Scientist: This site is a sheet face crowded with tyrosines, with phenylalanine, leucine and alanine among them and loops at the rim. It offers plenty of greasy surface, but also tyrosine hydroxyls and backbone groups that can hydrogen-bond. How does a small binder satisfy both? The target is a c-type cytochrome from Chitinimonas, and the binder is a 64-residue minibinder.
Target sequence: MKTVFLGGMALLVLWQSDVQAASVDNGRHVFEGNCAVCHGTPPDNLIRPKVMIAADNPNAIRNAFNIQPQMSFLNGAFTDSELRDIAKYLAKPTTTDSDRLFDWGQATYPELLSGAPLAGTALGYYYRYYPITNVFVGTQNRDVFFYDPSQPGDPLNLGSMDSFLLLAEPAGY
Starting binder: MRKYEKYENFENSDMKVKIIVYIDDDQNLDDPEKLIPVDFIILDEDGKELLRMKLKAPGKDIDL

This is the structural model for those sequences.
Amino acid sequence: MKTVFLGGMALLVLWQSDVQAASVDNGRHVFEGNCAVCHGTPPDNLIRPKVMIAADNPNAIRNAFNIQPQMSFLNGAFTDSELRDIAKYLAKPTTTDSDRLFDWGQATYPELLSGAPLAGTALGYYYRYYPITNVFVGTQNRDVFFYDPSQPGDPLNLGSMDSFLLLAEPAGY
Amino acid sequence: MRKYEKYENFENSDMKVKIIVYIDDDQNLDDPEKLIPVDFIILDEDGKELLRMKLKAPGKDIDL
Repeated sequence: MKTVFLGGMALLVLWQSDVQAASVDNGRHVFEGNCAVCHGTPPDNLIRPKVMIAADNPNAIRNAFNIQPQMSFLNGAFTDSELRDIAKYLAKPTTTDSDRLFDWGQATYPELLSGAPLAGTALGYYYRYYPITNVFVGTQNRDVFFYDPSQPGDPLNLGSMDSFLLLAEPAGY
Repeated sequence: MRKYEKYENFENSDMKVKIIVYIDDDQNLDDPEKLIPVDFIILDEDGKELLRMKLKAPGKDIDL
């Protein structure tokens, strides 16, 4: 369903709120409090190599606690949720606020925003085109727009990017 | 209407698009920081309209 939602991304988010995605912000907090003394802030592969092998891979963190004597005191110290959060933090690339919003949006509405997006920018409008579903998501001046060309009318202004980023940040985007 | 256009690819893709910008004939571009209302259009390489929307952009950015 492409545009049936009056603010449809918000409705899907509410329906899916029972399954919490990994939080980059909590992952950073836990990493800085427990891991950064040895691995740096931000993580530095040059001093403590291979910390980035754990990017999006919480089992690599768990395995390191089991096999690395210098880390074994941390075994059992973190919940599965915390390990996922750390792994997501380690995976986060340097991204713009629009990129964060787009990644969160696709994770939250995967049937509407399907497949690998095609990206572009012009005139301060930053956008992702999803050829499978034939829709656009974009931002200009921190407003968020959704466009389905199969429906009549102008692109929908979904409101402030900041409002969506308040949802994206605890989810790990 | 005054028309500006540019061919380009989506980022990291070989898919080509044509970007078109229209502004009203009576728009004054003397102030490069003034936000100008534009009609913004993306066409695919067959000329099919993928997106049309109204934007505001600084006058200095209008000539793609």

Colleague: Keep in mind that every structure and every binding outcome here is computed, not measured, and may be wrong. Each variant is compared with the best design so far, the baseline.

Scientist: First, Phe10 to Gly, Met53 to Arg and Leu55 to Tyr. Loop residue Phe10 packs on the target's Leu118, Ala119, Tyr127 and Tyr129. On strand 4, Met53 packs on Tyr125, Phe145 and Pro155, and Leu55 on Tyr125 and Gln140. Should this variant bind worse than the baseline?

Colleague: Yes, much worse, by prediction. The model can't settle on a way to dock it, so there are no new contacts to read. Probably the lost ring at 10 and a charge placed among greasy neighbours at 53 both hurt, but the swaps can't be separated.

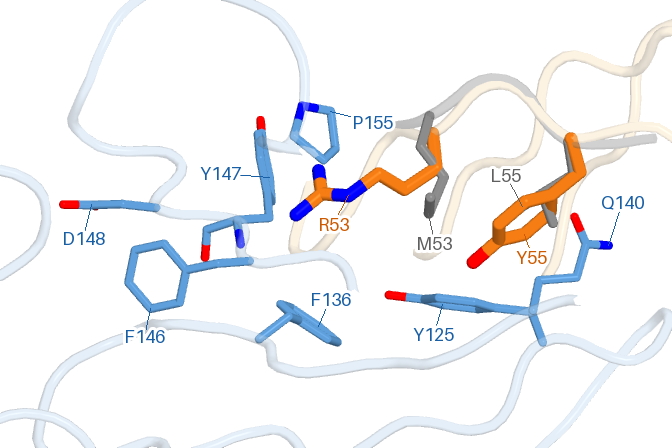
Met53 to Arg and Leu55 to Tyr near target Tyr125, Phe136, Gln140 and Pro155, with old side chains gray, new ones orange and the target's residues blue. Each close-up shows one of several predicted models, with close polar atoms joined by dashes; the text follows the consensus of the predictions, so the two can differ.

Scientist: Next, from the same baseline: Phe10 to Met, Phe40 to Val and Leu51 to Met. Phe40, on strand 3, packs on target Ala122, Leu123 and Tyr125; Leu51, on strand 4, on Tyr125, Phe136 and Tyr147. Does this damage the interface?

Colleague: Yes, binding is predicted to suffer badly, and again no reliable docked structure emerges. Two aromatic rings leave a tyrosine-rich surface at once, which may be the reason.

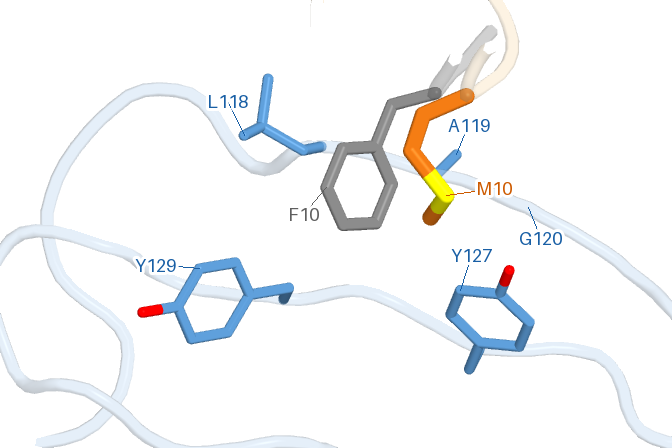
Phe10 to Met beside target Leu118, Ala119, Tyr127 and Tyr129.

Scientist: What does Phe10 to Leu do to affinity, combined with Arg52 to Glu and Asp61 to Asn? Arg52 only grazes the target's Tyr147 and Pro155, and Asp61 grazes Leu123.

Colleague: It lowers it a great deal, the predictions say. The binder's placement is too uncertain to give contacts. Leucine is greasy but has no ring, so position 10 may need more than hydrophobicity, though the other two swaps could share the blame.

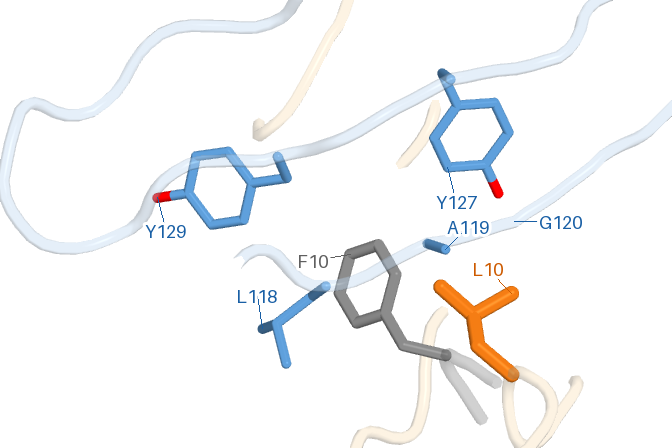
Phe10 to Leu beside target Leu118, Ala119, Tyr127 and Tyr129.

Scientist: Now Tyr7 to Glu, Asp46 to Asn and Pro58 to Lys. None of the three old residues holds a steady contact with the target. Should this variant bind worse?

Colleague: No, it is predicted to bind better, so all three swaps join the baseline. The new residues don't touch the target either. The one gain is elsewhere: the binder's Met15 now packs on target Leu118. That hardly explains the improvement.

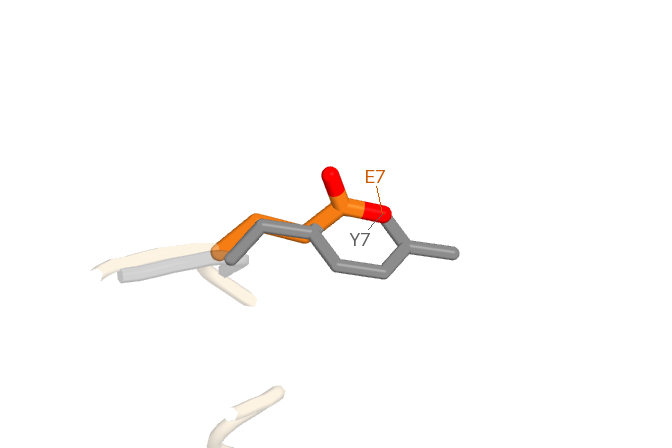
Tyr7 to Glu, with no target residue close enough to be drawn.

Scientist: On strand 4, take Leu50 to Tyr, Leu51 to Ile and Ala57 to Met. Leu50 packs on target Tyr129 and Phe136, Leu51 on Tyr125, Phe136 and Tyr147, and Ala57 on Leu123. Is the interface harmed?

Colleague: Yes, severely, according to the predictions, with no trustworthy arrangement of the two chains. All three replacements are still largely hydrophobic, so shape or size may matter more here than greasiness.

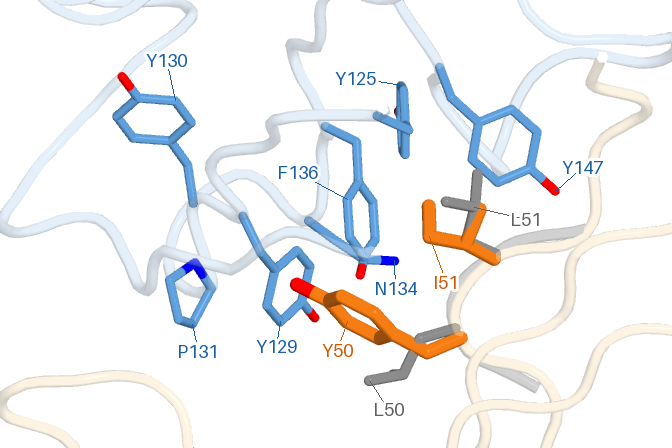
Leu50 to Tyr and Leu51 to Ile near target Tyr125, Tyr129, Phe136 and Tyr147.

Scientist: And Glu8 to His, Glu11 to Arg and Leu51 to Phe? Glu8 just grazes target Thr121 and Tyr127. Glu11 pairs backbone to backbone with Ala119 and packs on Ala119 and Gly120. What happens to affinity?

Colleague: It is expected to drop sharply, and the model finds no dependable pose. Arg11 reverses a charge and adds bulk right against the target's backbone, a plausible cause that this variant can't isolate.

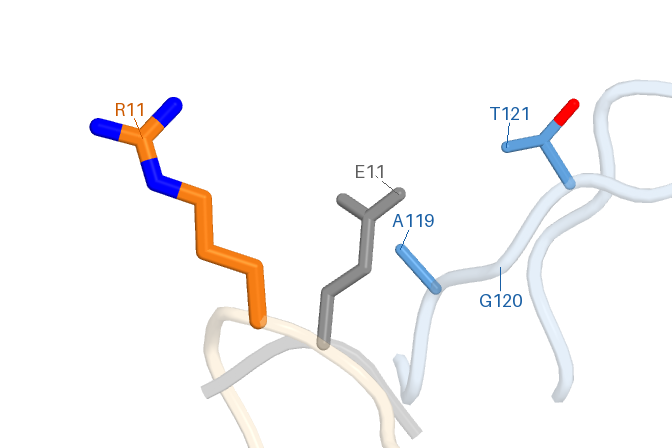
Glu11 to Arg beside target Ala119, Gly120 and Thr121.

Scientist: Then Met15 to Phe, Leu50 to Met and Ala57 to Leu, where Met15 is the residue that gained Leu118. Would you expect weaker binding than the baseline's?

Colleague: Yes, far weaker in the predictions, and the docking is unresolved. Ala57 sits against target Leu123, and a larger side chain there may not fit, but any of the three could be responsible.

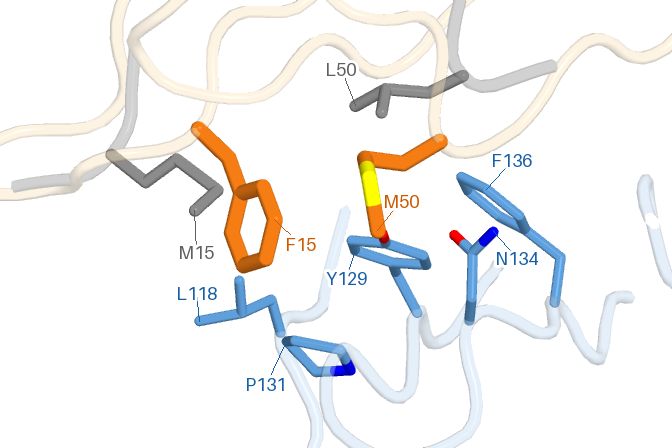
Met15 to Phe and Leu50 to Met near target Leu118, Tyr129 and Phe136.

Scientist: Leu51 to Phe returns, now with Ile19 to His and Gly59 to Ala. Ile19, on strand 2, grazes target Ala122 and Tyr127, and Gly59 touches nothing steadily. Does this damage the interface?

Colleague: No, binding is predicted to improve, and all three swaps carry forward. The binder shifts. Phe51 now reaches Tyr129, Asn134, Val135, Phe136, Tyr147 and Pro149, and His19 packs on Ala122. Phe40 trades Tyr125 for Tyr127, while Met53 gains Phe136 and Tyr147. The broader aromatic contact at 51 is a likely contributor. Since Phe51 also sat in the failed Arg11 variant, that failure probably lies with His8 or Arg11.

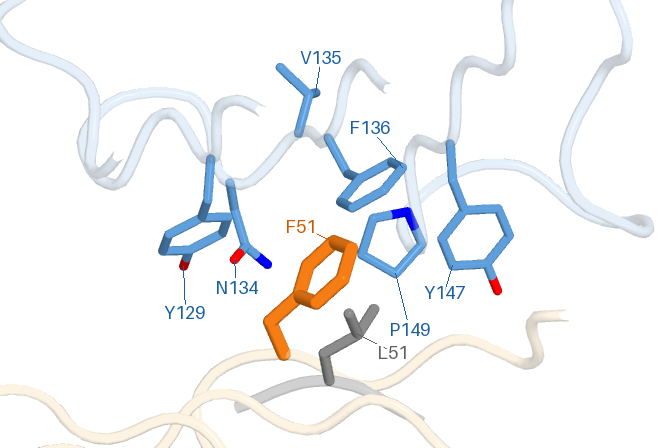
Leu51 to Phe among target Tyr129, Asn134, Phe136, Tyr147 and Pro149.

Scientist: What if that Phe51 becomes Tyr, with Arg52 to Phe and Asp61 to Glu? Arg52 grazes target Tyr147, and Asp61 now packs on Leu123. What does that do to affinity?

Colleague: It reduces it, by prediction, though not as drastically as the earlier failures. Tyr51 gains a hydrogen bond to Tyr125 and packs on Tyr125, Phe136, Tyr147 and Pro155, but gives up Tyr129, Asn134, Val135 and Pro149. Phe52 still only grazes the target, and Glu61 keeps Leu123. The added hydroxyl may not repay the lost packing.

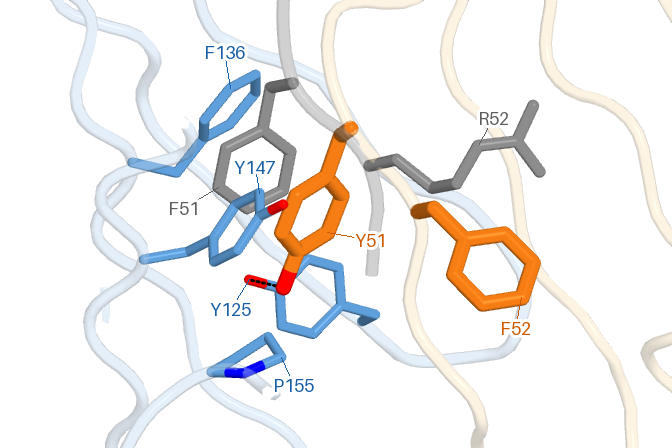
Phe51 to Tyr and Arg52 to Phe near target Tyr125, Phe136, Tyr147 and Pro155.

Scientist: Back to the baseline for Ser13 to Pro, Phe40 to Val and Asp61 to Leu. Ser13 grazes target Leu118, Phe40 packs on Tyr127 and Asp61 on Leu123. Worse than the baseline?

Colleague: Yes, much worse in the model, which offers no believable complex. Valine is smaller than phenylalanine and has no ring to set against Tyr127, a possible reason among three swaps.

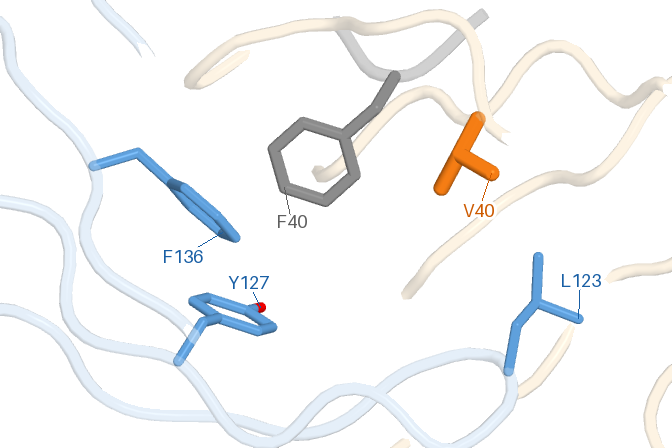
Phe40 to Val near target Leu123, Tyr127 and Phe136.

Scientist: Phe10 to Met again, this time with Leu55 to Glu and Ala57 to Trp. Phe10 packs on target Leu118 and Tyr127, Leu55 on Tyr125 and Ala57 on Leu123. Is binding likely to hold?

Colleague: No, a large loss is predicted, with the chains' arrangement left unclear. Glu55 puts a charge where a greasy side chain packed, and Trp57 is far bulkier than alanine. Either could contribute, as could the lost ring at 10.

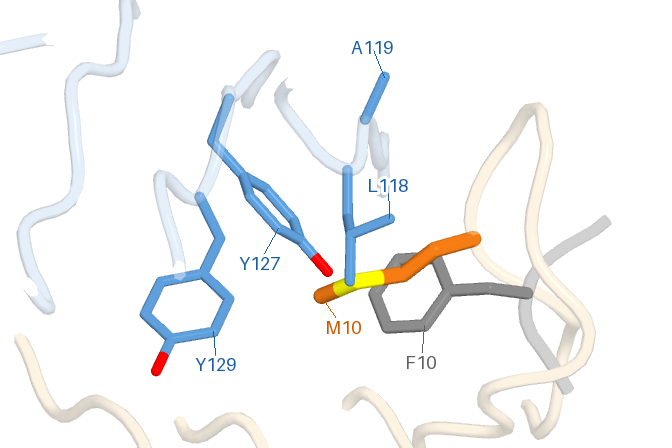
Phe10 to Met beside target Leu118, Ala119, Tyr127 and Tyr129.

Scientist: How does affinity respond to Val17 to Tyr, Met53 to Val and Ala57 to Arg? Val17 grazes target Tyr127, Met53 packs on Phe136, Tyr147 and Pro155, and Ala57 on Leu123.

Colleague: It falls steeply, the predictions suggest, and no contacts can be read with confidence. Val53 is shorter than methionine and may reach less of the target, while Arg57 brings both bulk and charge.

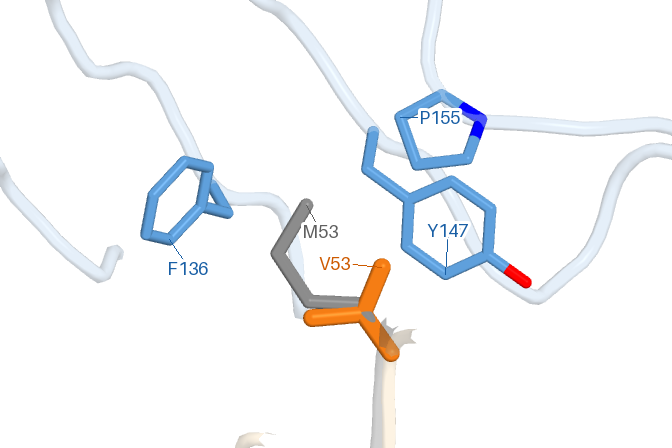
Met53 to Val near target Phe136, Tyr147 and Pro155.

Scientist: Consider Ile23 to Val, Leu35 to Glu and Leu55 to Met. Ile23 has no steady target contact, Leu35 grazes Gln140 and Leu55 packs on Tyr125. Should this bind worse?

Colleague: No, better, by prediction, and these three swaps enter the baseline. Met55 packs on Leu123, Tyr125 and Gln140; Val23 and Glu35 touch nothing steadily. Glu11 regains Gly120 and its side chain hydrogen-bonds to the backbone of Thr121. Phe40 returns to Tyr125, and Phe51 lets go of Tyr129 and Asn134. Methionine's longer, flexible chain may explain the wider contact at 55.

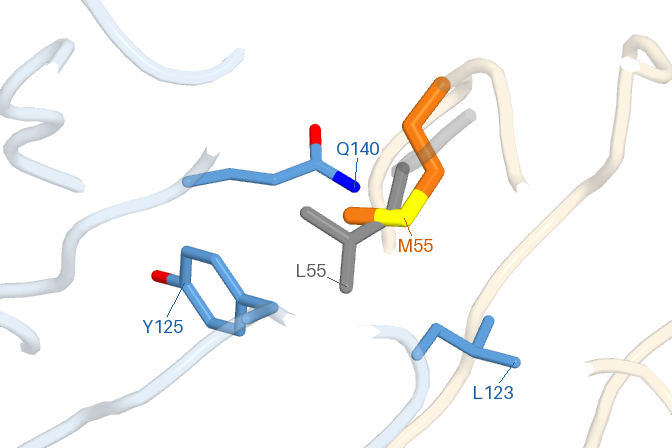
Leu55 to Met beside target Leu123, Tyr125 and Gln140.

Scientist: Does Glu11 to Lys, with Phe40 to Leu and Ile62 to Gln, damage the interface? Glu11 now holds target Ala119, Gly120 and Thr121, Phe40 packs on Ala122, Leu123 and Tyr125, and Ile62 grazes Leu123.

Colleague: Yes, heavily, in the predictions. The binder shifts, and Lys11 has no steady contact. Leu40 moves to Tyr127 and Phe136, and Gln62 still grazes Leu123. The neighbouring Asn12 also loses its side chain's hydrogen bonds to the backbone of Pro117 and Ala119. Reversing the charge at 11 probably costs that whole corner.

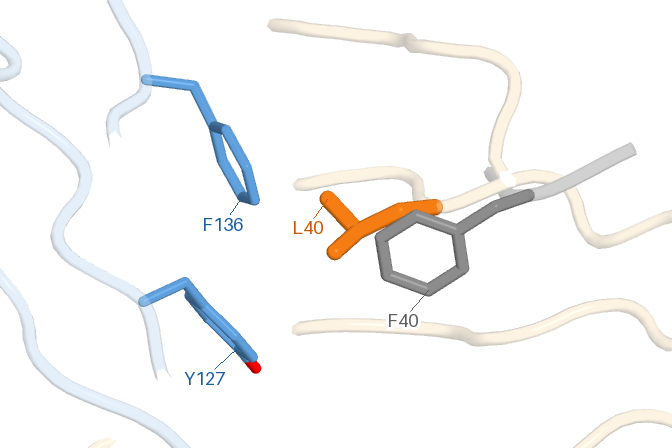
Phe40 to Leu near target Tyr127 and Phe136.

Scientist: That brings up Asn12 to His, with Phe51 to Tyr and Lys56 to Gln. Asn12 makes those two hydrogen bonds and packs on target Leu118. Phe51 packs on Tyr125, Phe136, Tyr147 and Pro155, and Lys56 hydrogen-bonds to Gln140 through its own backbone. What is the effect on affinity?

Colleague: A large predicted drop. His12 touches nothing steadily. Tyr51 keeps all four neighbours and adds a hydrogen bond to Tyr125, and Gln56 keeps its backbone bond. The visible damage is therefore mostly at 12, where histidine's different size and shape may not suit.

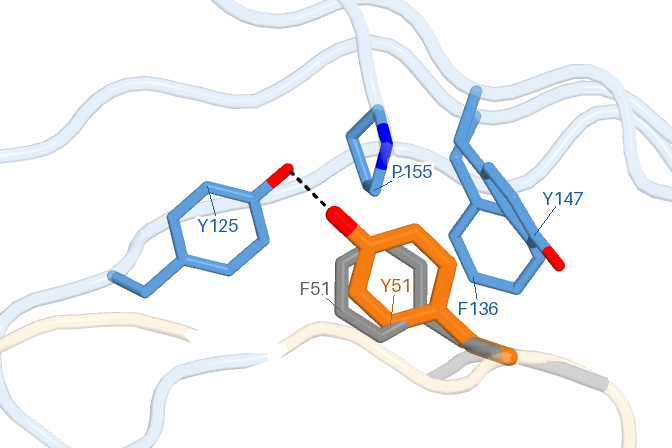
Phe51 to Tyr near target Tyr125, Phe136, Tyr147 and Pro155.

Scientist: And Phe40 to Tyr, Leu50 to Val and Arg52 to Val? Leu50 packs on target Tyr129 and Phe136, and Arg52 grazes Tyr147 and Pro155. Weaker than the baseline?

Colleague: Yes, far weaker, by prediction. Tyr40 keeps Ala122 and Leu123 but loses Tyr125. Val50 merely grazes Tyr129, and Val52 grazes Tyr147. Met15 also lets go of Leu118. The smaller side chain at 50 plausibly leaves a gap.

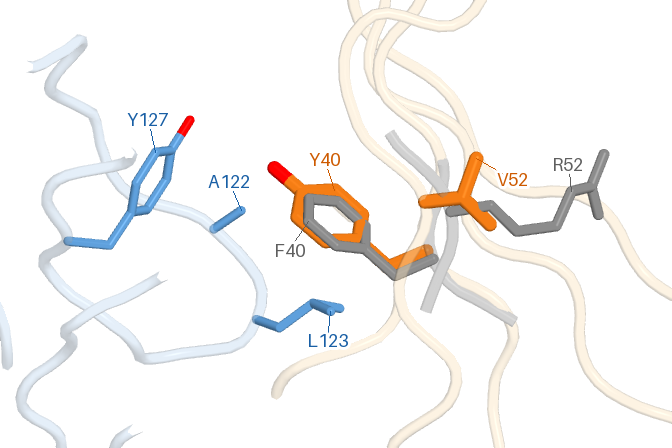
Phe40 to Tyr and Arg52 to Val, with target Ala122, Leu123 and Tyr127 drawn.

Scientist: So which design stands at the end?

Colleague: The one that took Val23, Glu35 and Met55 on top of the two earlier sets of gains. It is predicted to bind far better than the start, with a confident modelled interface.
Final binder: MRKYEKEENFENSDMKVKHIVYVDDDQNLDDPEKEIPVDFIILDENGKELFRMKMKAKAKDIDL

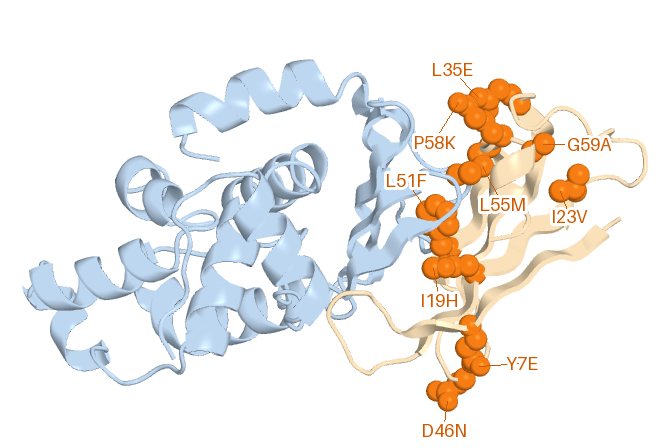
The whole final complex, target pale blue and binder pale orange, with side chains that differ from the start as orange spheres.

Scientist: What does this target want from a binder, then?

Colleague: The predictions favor phenylalanine at 10, 40 and 51, facing the tyrosine-rich sheet. Every replacement tried at 10 (Gly, Leu, Met) and at 40 (Val, Leu, Tyr) sits in a variant that loses badly. At 51, Phe appears in the best design, while Ile, Met and Tyr appear only in losing ones.

Around those rings, they favor Leu50, Met53 and Met55: greasy, flexible side chains that fill the space between. Position 57 seems to want to stay small, since Met, Leu, Trp and Arg all come with large losses. At the rim, Glu11 and Asn12 supply the polar contacts to the 117 to 121 stretch, and Lys56 adds a backbone hydrogen bond to Gln140 that survives a change of side chain.

What to avoid, on this evidence, is a positive charge at 11, a charge at 53 or 55, bulk at 57, and trading away the rings at 10 and 40. All of these swaps came in threes, so each lesson is a strong hint, not an isolated effect.